Antibody edits against a bacterial UPF0033 domain-containing protein

An isoleucine on a loop, followed by a cysteine, a proline and a tyrosine, marks the site considered here on a bacterial UPF0033 domain-containing protein. The binder is an antibody Fv whose heavy chain begins with several side chains gathered around that isoleucine.

Target sequence: MGLAGCKIDSVVDITGKICPYTVMEVRDALKGIETGQVLEVITDYKPAATESIPNFCQKKKYPVEVIENSDATFRLLIKKEE

Starting design: VH: EVQLVESGGGLVQPGGSLRLSCAASGFTLSDYFISWVRQAPGKGLEWVASIYSSRGNIDYADSVKGRFTISADTSKNTAYLQMNSLRAEDTAVYYCARGDNANGALDLWGQGTLVTVSS VL: DIQMTQSPSSLSASVGDRVTITCRASQDIDDFLAWYQQKPGKAPKLLIYSADDLESGVPSRFSGSGSGTDFTLTISSLQPEDFATYYCQQLYNPPRTFGQGTKVEIK

Co-folded model of the target and the binder:
Amino acid sequence: MGLAGCKIDSVVDITGKICPYTVMEVRDALKGIETGQVLEVITDYKPAATESIPNFCQKKKYPVEVIENSDATFRLLIKKEE
Amino acid sequence: EVQLVESGGGLVQPGGSLRLSCAASGFTLSDYFISWVRQAPGKGLEWVASIYSSRGNIDYADSVKGRFTISADTSKNTAYLQMNSLRAEDTAVYYCARGDNANGALDLWGQGTLVTVSS
Amino acid sequence: DIQMTQSPSSLSASVGDRVTITCRASQDIDDFLAWYQQKPGKAPKLLIYSADDLESGVPSRFSGSGSGTDFTLTISSLQPEDFATYYCQQLYNPPRTFGQGTKVEIK
């Protein structure tokens, strides 16, 4: 639930990207981290932040927290699991 | 109520040009991917091009790259496919379709417009 | 480019039969796969998105499964109105390719 308190092990900034490239870049970034580590995703594309990336995480059983900033940008915190 | 209507198909000679229109009603075109998908007589579906006009993202199939141009006029809620240097193998029914902006799936299709390229 | 291979190319089945159609991607596409139904002379209709999510208004006898490279569309009890050609489409990476189609004929 509260991934914001975890150490962030990697950051990927996908600002300017739209689907399908959003999930594709998140998947690639997750390949570069270890099980148990946390990826931060930065995006300005609301469909990715609220639908595409969370759905990918749910199907993978990866915990995800979506944080909407006041400027309508998003941070997603994703914990890689087995 | 919610629909896509293609127009502009017809008979054209090889090397000719044609412009297809895809008029959207009941929804805002720029909220979705708009794709052109074609189907040659008796054949399967072939994706041709897509546009996400809110961000200006455009993709083409290799078979049409350099010859076809997809565009949108958001003030008219309409997408276009400009087809230049037409070949016989471009003969098909051309559908426009609306793609969900998160998953890309084509949840609304027009009725199609026939393009015949024949000498 | 990602190739999508459907099998079988065609099949005949009786009303009430369980029908299974498969789609294989040439590389991992996660769940970015859609299934469409097309009847003769008509535009395609979306059945399944994101591999296993049923589109609104589609009968529950249709279901999708799979992830990665191997995907399945199932019709649990075939009905007369299910006579059609079915296509898968990958939505992972442009070009957003379709499978070649599977024609389902009712005996």

The structures and binding effects below are a model's presumably reasonable estimates, and none has been measured. Binder residues are labelled heavy or light and numbered sequentially along each chain. Each mutant is made from the running best, and its edits carry forward only where stated.

Light N93, in CDR-L3, rests against target M24. What does light N93->D do?

Result: Predicted binding is improved, and the edit is kept. Aspartate still meets target M24, while heavy F33 reaches target C19 and light D53 forms a salt bridge with target K59. The local contact alone does not explain the gain.

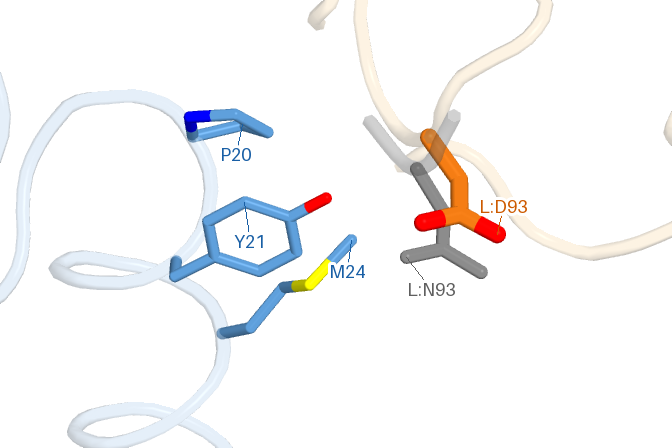
Light N93->D is shown with target P20, Y21 and M24, with the old side chain gray, the new one orange and target residues blue. Only one of the repeated predictions is pictured each time, with dashes for its possible hydrogen bonds; the text goes by what most predictions agree on, which may be fewer bonds.

Heavy Y52, in CDR-H2, lies against target I18 and Y45. What follows when heavy Y52->F removes its hydroxyl?

Result: Predicted binding is essentially unchanged, and tyrosine stays. Phenylalanine keeps both contacts, so the hydroxyl seems dispensable, although some contacts elsewhere lapse.

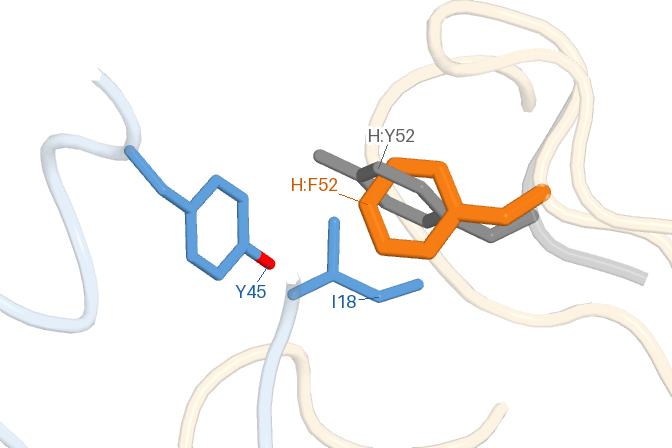
Heavy Y52->F is shown with target I18 and Y45.

Light R96, in CDR-L3, only grazes target C19 and P20. How does light R96->L fare?

Result: It is strongly disfavored by the calculation, which can no longer place the antibody reliably. The faint contacts do not account for this; arginine may help organize the neighboring loops.

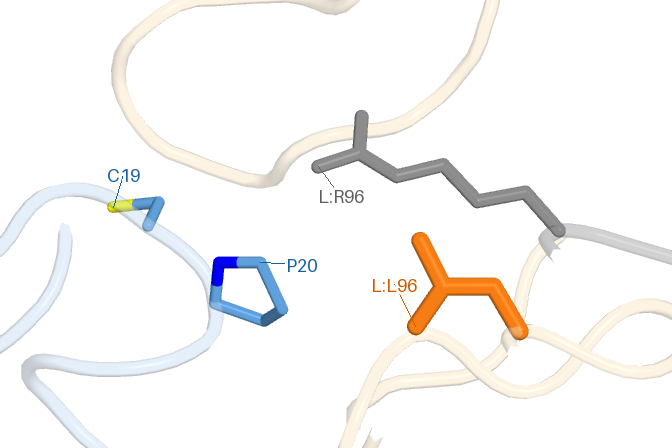
Light R96->L is shown with target C19 and P20.

In CDR-H3, heavy D100 sits near the like charge of target E51, and heavy G104 scarcely reaches target C19. What comes of heavy D100->S with heavy G104->I?

Result: The predicted effect is positive, and both edits join the running best. Serine makes no lasting contact, while isoleucine fits against target C19 and P20. Relief of repulsion and new nonpolar packing could each contribute.

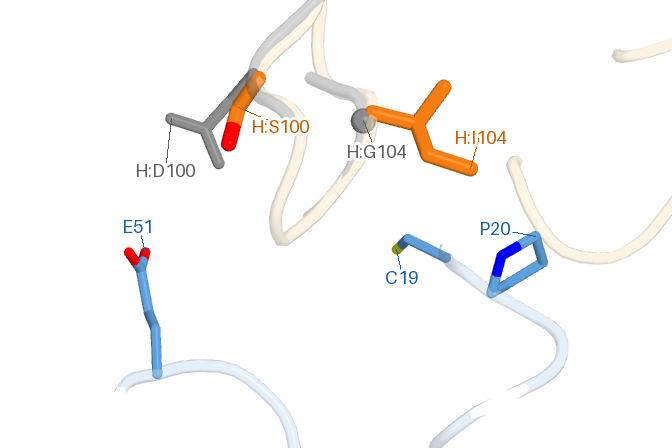
Heavy D100->S and G104->I are shown with target C19, P20 and E51.

Heavy R55, in CDR-H2, touches target I18 and holds target D44 through a salt bridge and a hydrogen bond to its backbone. What about heavy R55->W?

Result: Predicted binding is about the same, so arginine remains. Tryptophan spreads across target G16, I18, D44 and Y45, and this broader packing may offset the lost polar bonds.

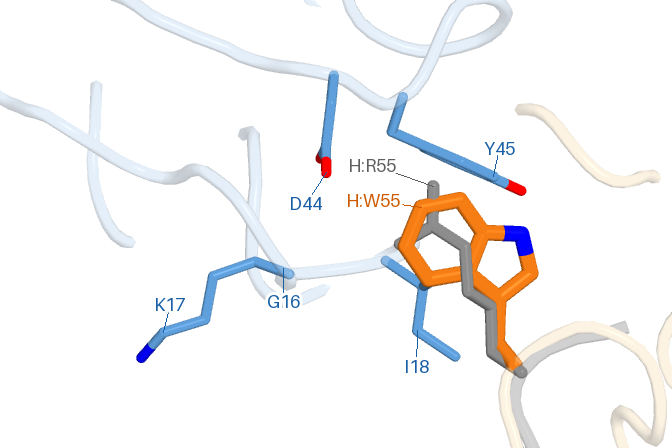
Heavy R55->W is shown with target G16, I18, D44 and Y45.

Light D53, in CDR-L2, pairs with target K59, and light Y92, in CDR-L3, leans on target M24. How do light D53->E and Y92->N fare together?

Result: Predicted binding is reduced. Glutamate retains the salt bridge and asparagine still touches target M24. A small amide may cover methionine less well than a ring does, but either edit could be responsible.

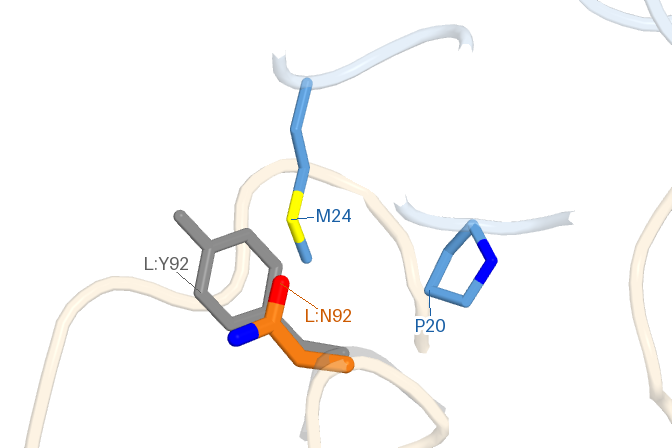
Light Y92->N is shown with target P20 and M24.

Heavy R55 and N57 both contact target I18, and the arginine also bonds to target D44. What follows from heavy R55->N with heavy N57->L?

Result: Predicted binding is greatly reduced, and no dependable bound arrangement emerges. Asparagine offers neither arginine's reach nor tryptophan's surface, which may matter, though leucine could also be at fault.

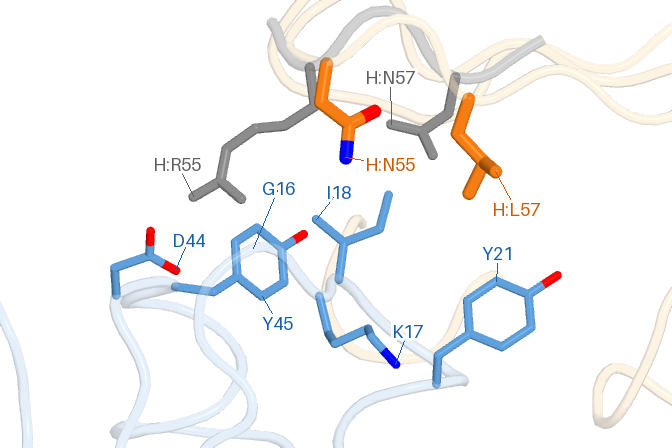
Heavy R55->N and N57->L are shown with target I18, Y21, D44 and Y45.

Light F32, in CDR-L1, covers target P20 and V23. What is the effect of light F32->R?

Result: The edit is predicted to weaken binding. Arginine loses target V23 and only brushes P20, suggesting that this nonpolar helix surface suits a ring better than a charge.

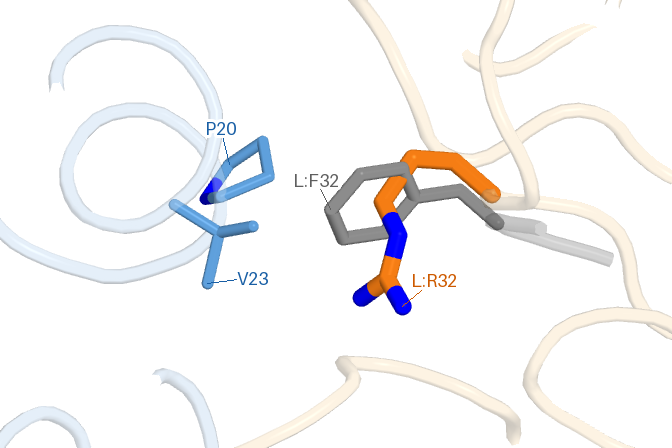
Light F32->R is shown with target P20 and V23.

Light D31, also in CDR-L1, forms a salt bridge with target K59. What happens when light D31->E lengthens it?

Result: The mutant is favored by the calculation and becomes the running best. Glutamate pairs with target R27 instead, and light F32 gains contact with target M24. The extra reach probably permits a better placed charge pair.

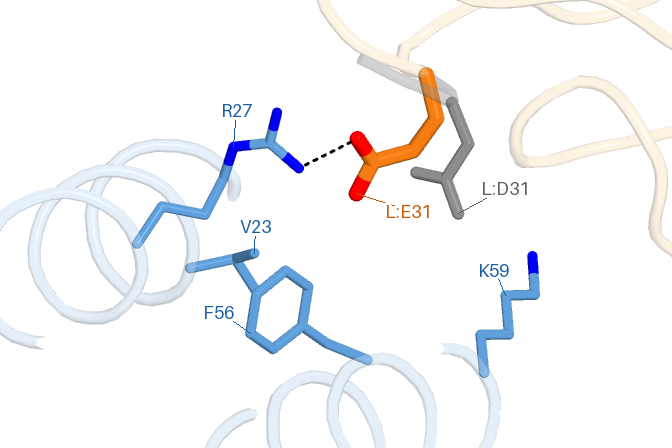
Light D31->E is shown with target V23, R27, F56 and K59.

Heavy Y52 contacts target I18 and Y45, while heavy R55 contacts target I18 and D44. What does heavy Y52->F do alongside heavy R55->D?

Result: The predicted effect is negative. Phenylalanine loses target Y45, and aspartate gives up target D44 and hardly reaches I18. Since heavy Y52->F alone was neutral earlier, the likelier cause is a short acid facing an acidic loop residue.

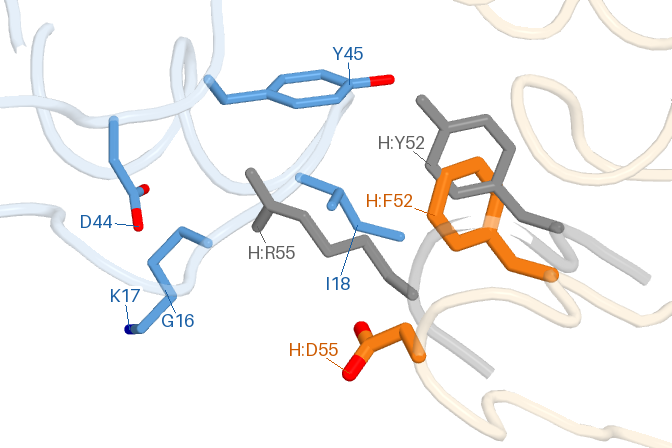
Heavy Y52->F and R55->D are shown with target I18, D44 and Y45.

Heavy Y52 still meets target I18 and Y45, and heavy N57 meets target I18. How does heavy Y52->M with heavy N57->V turn out?

Result: Predicted binding is improved, and both edits carry forward. Methionine keeps both contacts, valine only skims target I18, and light R96 gains a hydrogen bond to target Y21. Heavy R55 loses its bonds to target D44, as does the heavy A102 backbone to target S52, so the contacts give no simple explanation.

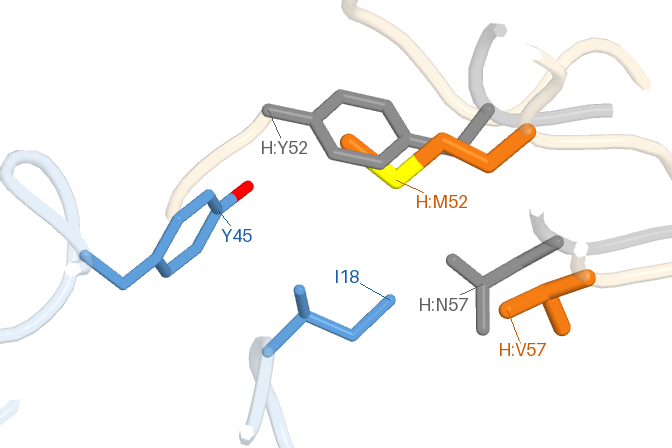
Heavy Y52->M and N57->V are shown with target I18 and Y45.

Light D30, in CDR-L1, now forms a salt bridge with target R27, and light S50, in CDR-L2, grazes target K59. What do light D30->R and S50->N do?

Result: They are predicted to weaken binding greatly. The new arginine pairs with target D28 but sits near the positive target R27. Asparagine makes no stable contact, and light F32 loses target V23. Charge repulsion is a plausible cause, though it is not tested alone.

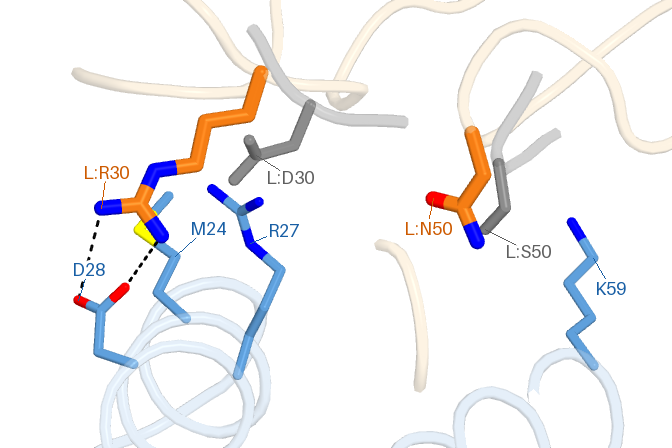
Light D30->R and S50->N are shown with target M24, R27, D28 and K59.

Light D53 bonds to target N55 and K59, and light R96 hydrogen-bonds to target Y21. What about light D53->E with light R96->N?

Result: The pair is disfavored by the calculation. Glutamate keeps target K59 but loses N55, and asparagine fails to reach target Y21. Either lost hydrogen bond may matter.

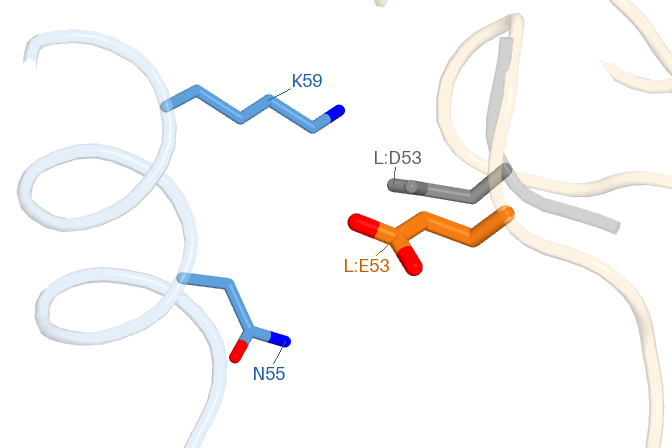
Light D53->E is shown with target N55 and K59.

Heavy R55 now rests on target I18 and Y45, and light Y92 on target M24. How do heavy R55->Y and light Y92->W fare?

Result: Predicted binding is reduced. Tyrosine keeps the arginine's contacts, and tryptophan spans target V23, M24 and R27. Despite other new contacts, light E31 loses its bridge to target R27 and light F32 loses target M24, so the larger ring may displace useful neighbors. Neither edit is isolated.

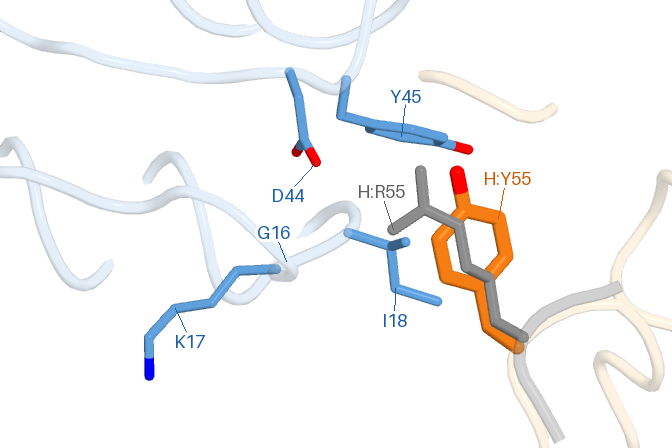
Heavy R55->Y is shown with target I18, D44 and Y45.

Heavy F33, in CDR-H1, touches target I18, whereas heavy G99, in CDR-H3, has no regular target partner. What follows from heavy F33->L with heavy G99->A?

Result: The pair is predicted to strengthen binding and enters the running best. Neither new side chain consistently touches the target. However, heavy I104 regains target C19, light D93 hydrogen-bonds to target Y21, and heavy N101 bonds to target Y45 through its side chain instead of its backbone. The benefit is probably indirect, through loop positioning.

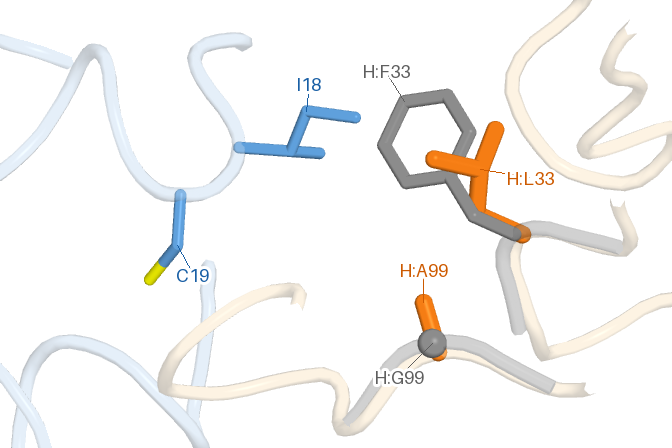
Heavy F33->L and G99->A are shown with target I18 and C19.

Heavy I104 covers target C19 and P20, and light R96 bonds to target Y21. What comes of heavy I104->P with light R96->K?

Result: The predicted effect is strongly negative. Proline retains only target P20, and neither the lysine nor light D93 bonds to target Y21. Proline may distort the loop, and lysine may lack the hydrogen-bonding geometry of arginine.

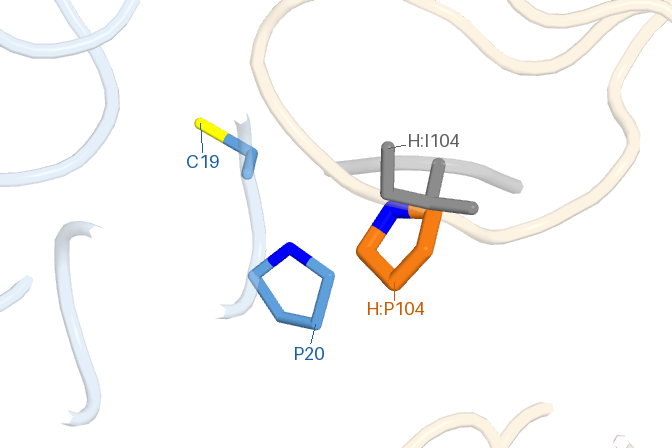
Heavy I104->P is shown with target C19 and P20.

Light L91, in CDR-L3, makes only glancing contact with target P20. What does light L91->Y do?

Result: Predicted binding is reduced. Tyrosine engages target P20 no better, and light R96 loses its bond to target Y21, perhaps because the ring crowds the loop.

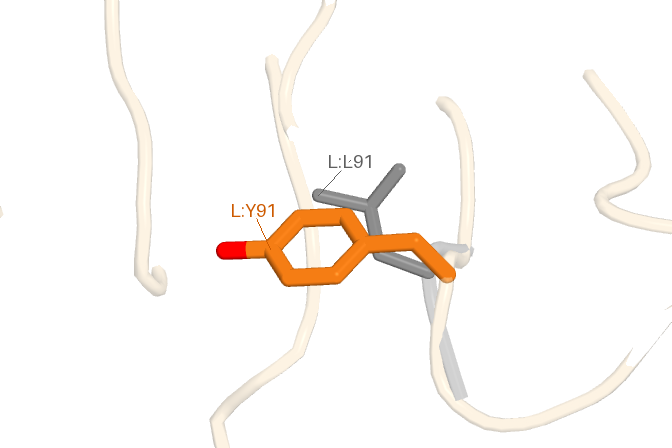
Light L91->Y is shown with no target residue near enough to draw.

Heavy A102, in CDR-H3, sits against target E51. How does heavy A102->D fare?

Result: It is disfavored by the calculation. Aspartate touches target E51 and S52, but repulsion between the two acids probably outweighs the added contact.

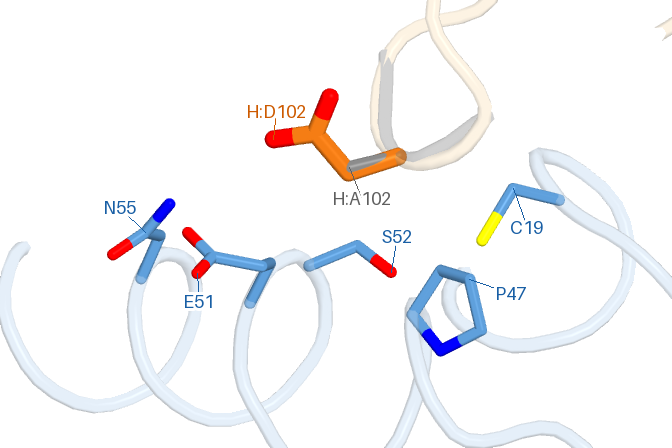
Heavy A102->D is shown with target P47, E51, S52 and N55.

The overall best design carries heavy F33->L, Y52->M, N57->V, G99->A, D100->S and G104->I, with light D31->E and N93->D. Its predicted binding is greatly improved over the start, and its interface is modelled with confidence.

Final design: VH: EVQLVESGGGLVQPGGSLRLSCAASGFTLSDYLISWVRQAPGKGLEWVASIMSSRGVIDYADSVKGRFTISADTSKNTAYLQMNSLRAEDTAVYYCARASNANIALDLWGQGTLVTVSS VL: DIQMTQSPSSLSASVGDRVTITCRASQDIDEFLAWYQQKPGKAPKLLIYSADDLESGVPSRFSGSGSGTDFTLTISSLQPEDFATYYCQQLYDPPRTFGQGTKVEIK

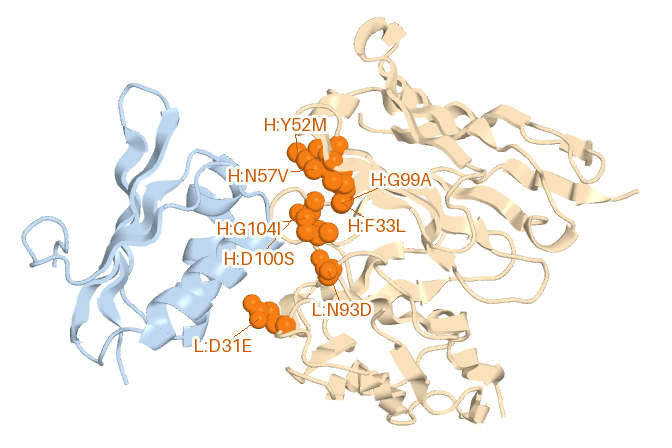
The final complex is shown with the target pale blue, the binder pale orange and side chains that differ from the start as orange spheres.

Against this target, the predictions favor nonpolar cover at the center of the site: heavy I104 on target C19 and P20, light F32 on target P20, V23 and M24, and light Y92 on target M24. Around target I18 and Y45, they favor substantial packing side chains such as heavy M52 and R55, with a hydrogen bond from heavy N101. Acids suit the basic edge, with light D30 and E31 facing target R27 and light D52 and D53 facing target K59. Target Y21 takes hydrogen bonds from light D93 and R96, and every mutant replacing that arginine is disfavored.

The predictions argue against acids near target E51 or D44, arginine at light 32, and an aromatic ring at light 91. Less certainly, because the edits come in pairs, they also argue against a positive charge facing target R27, short side chains at heavy 55, proline at heavy 104, and replacing light Y92 or D53.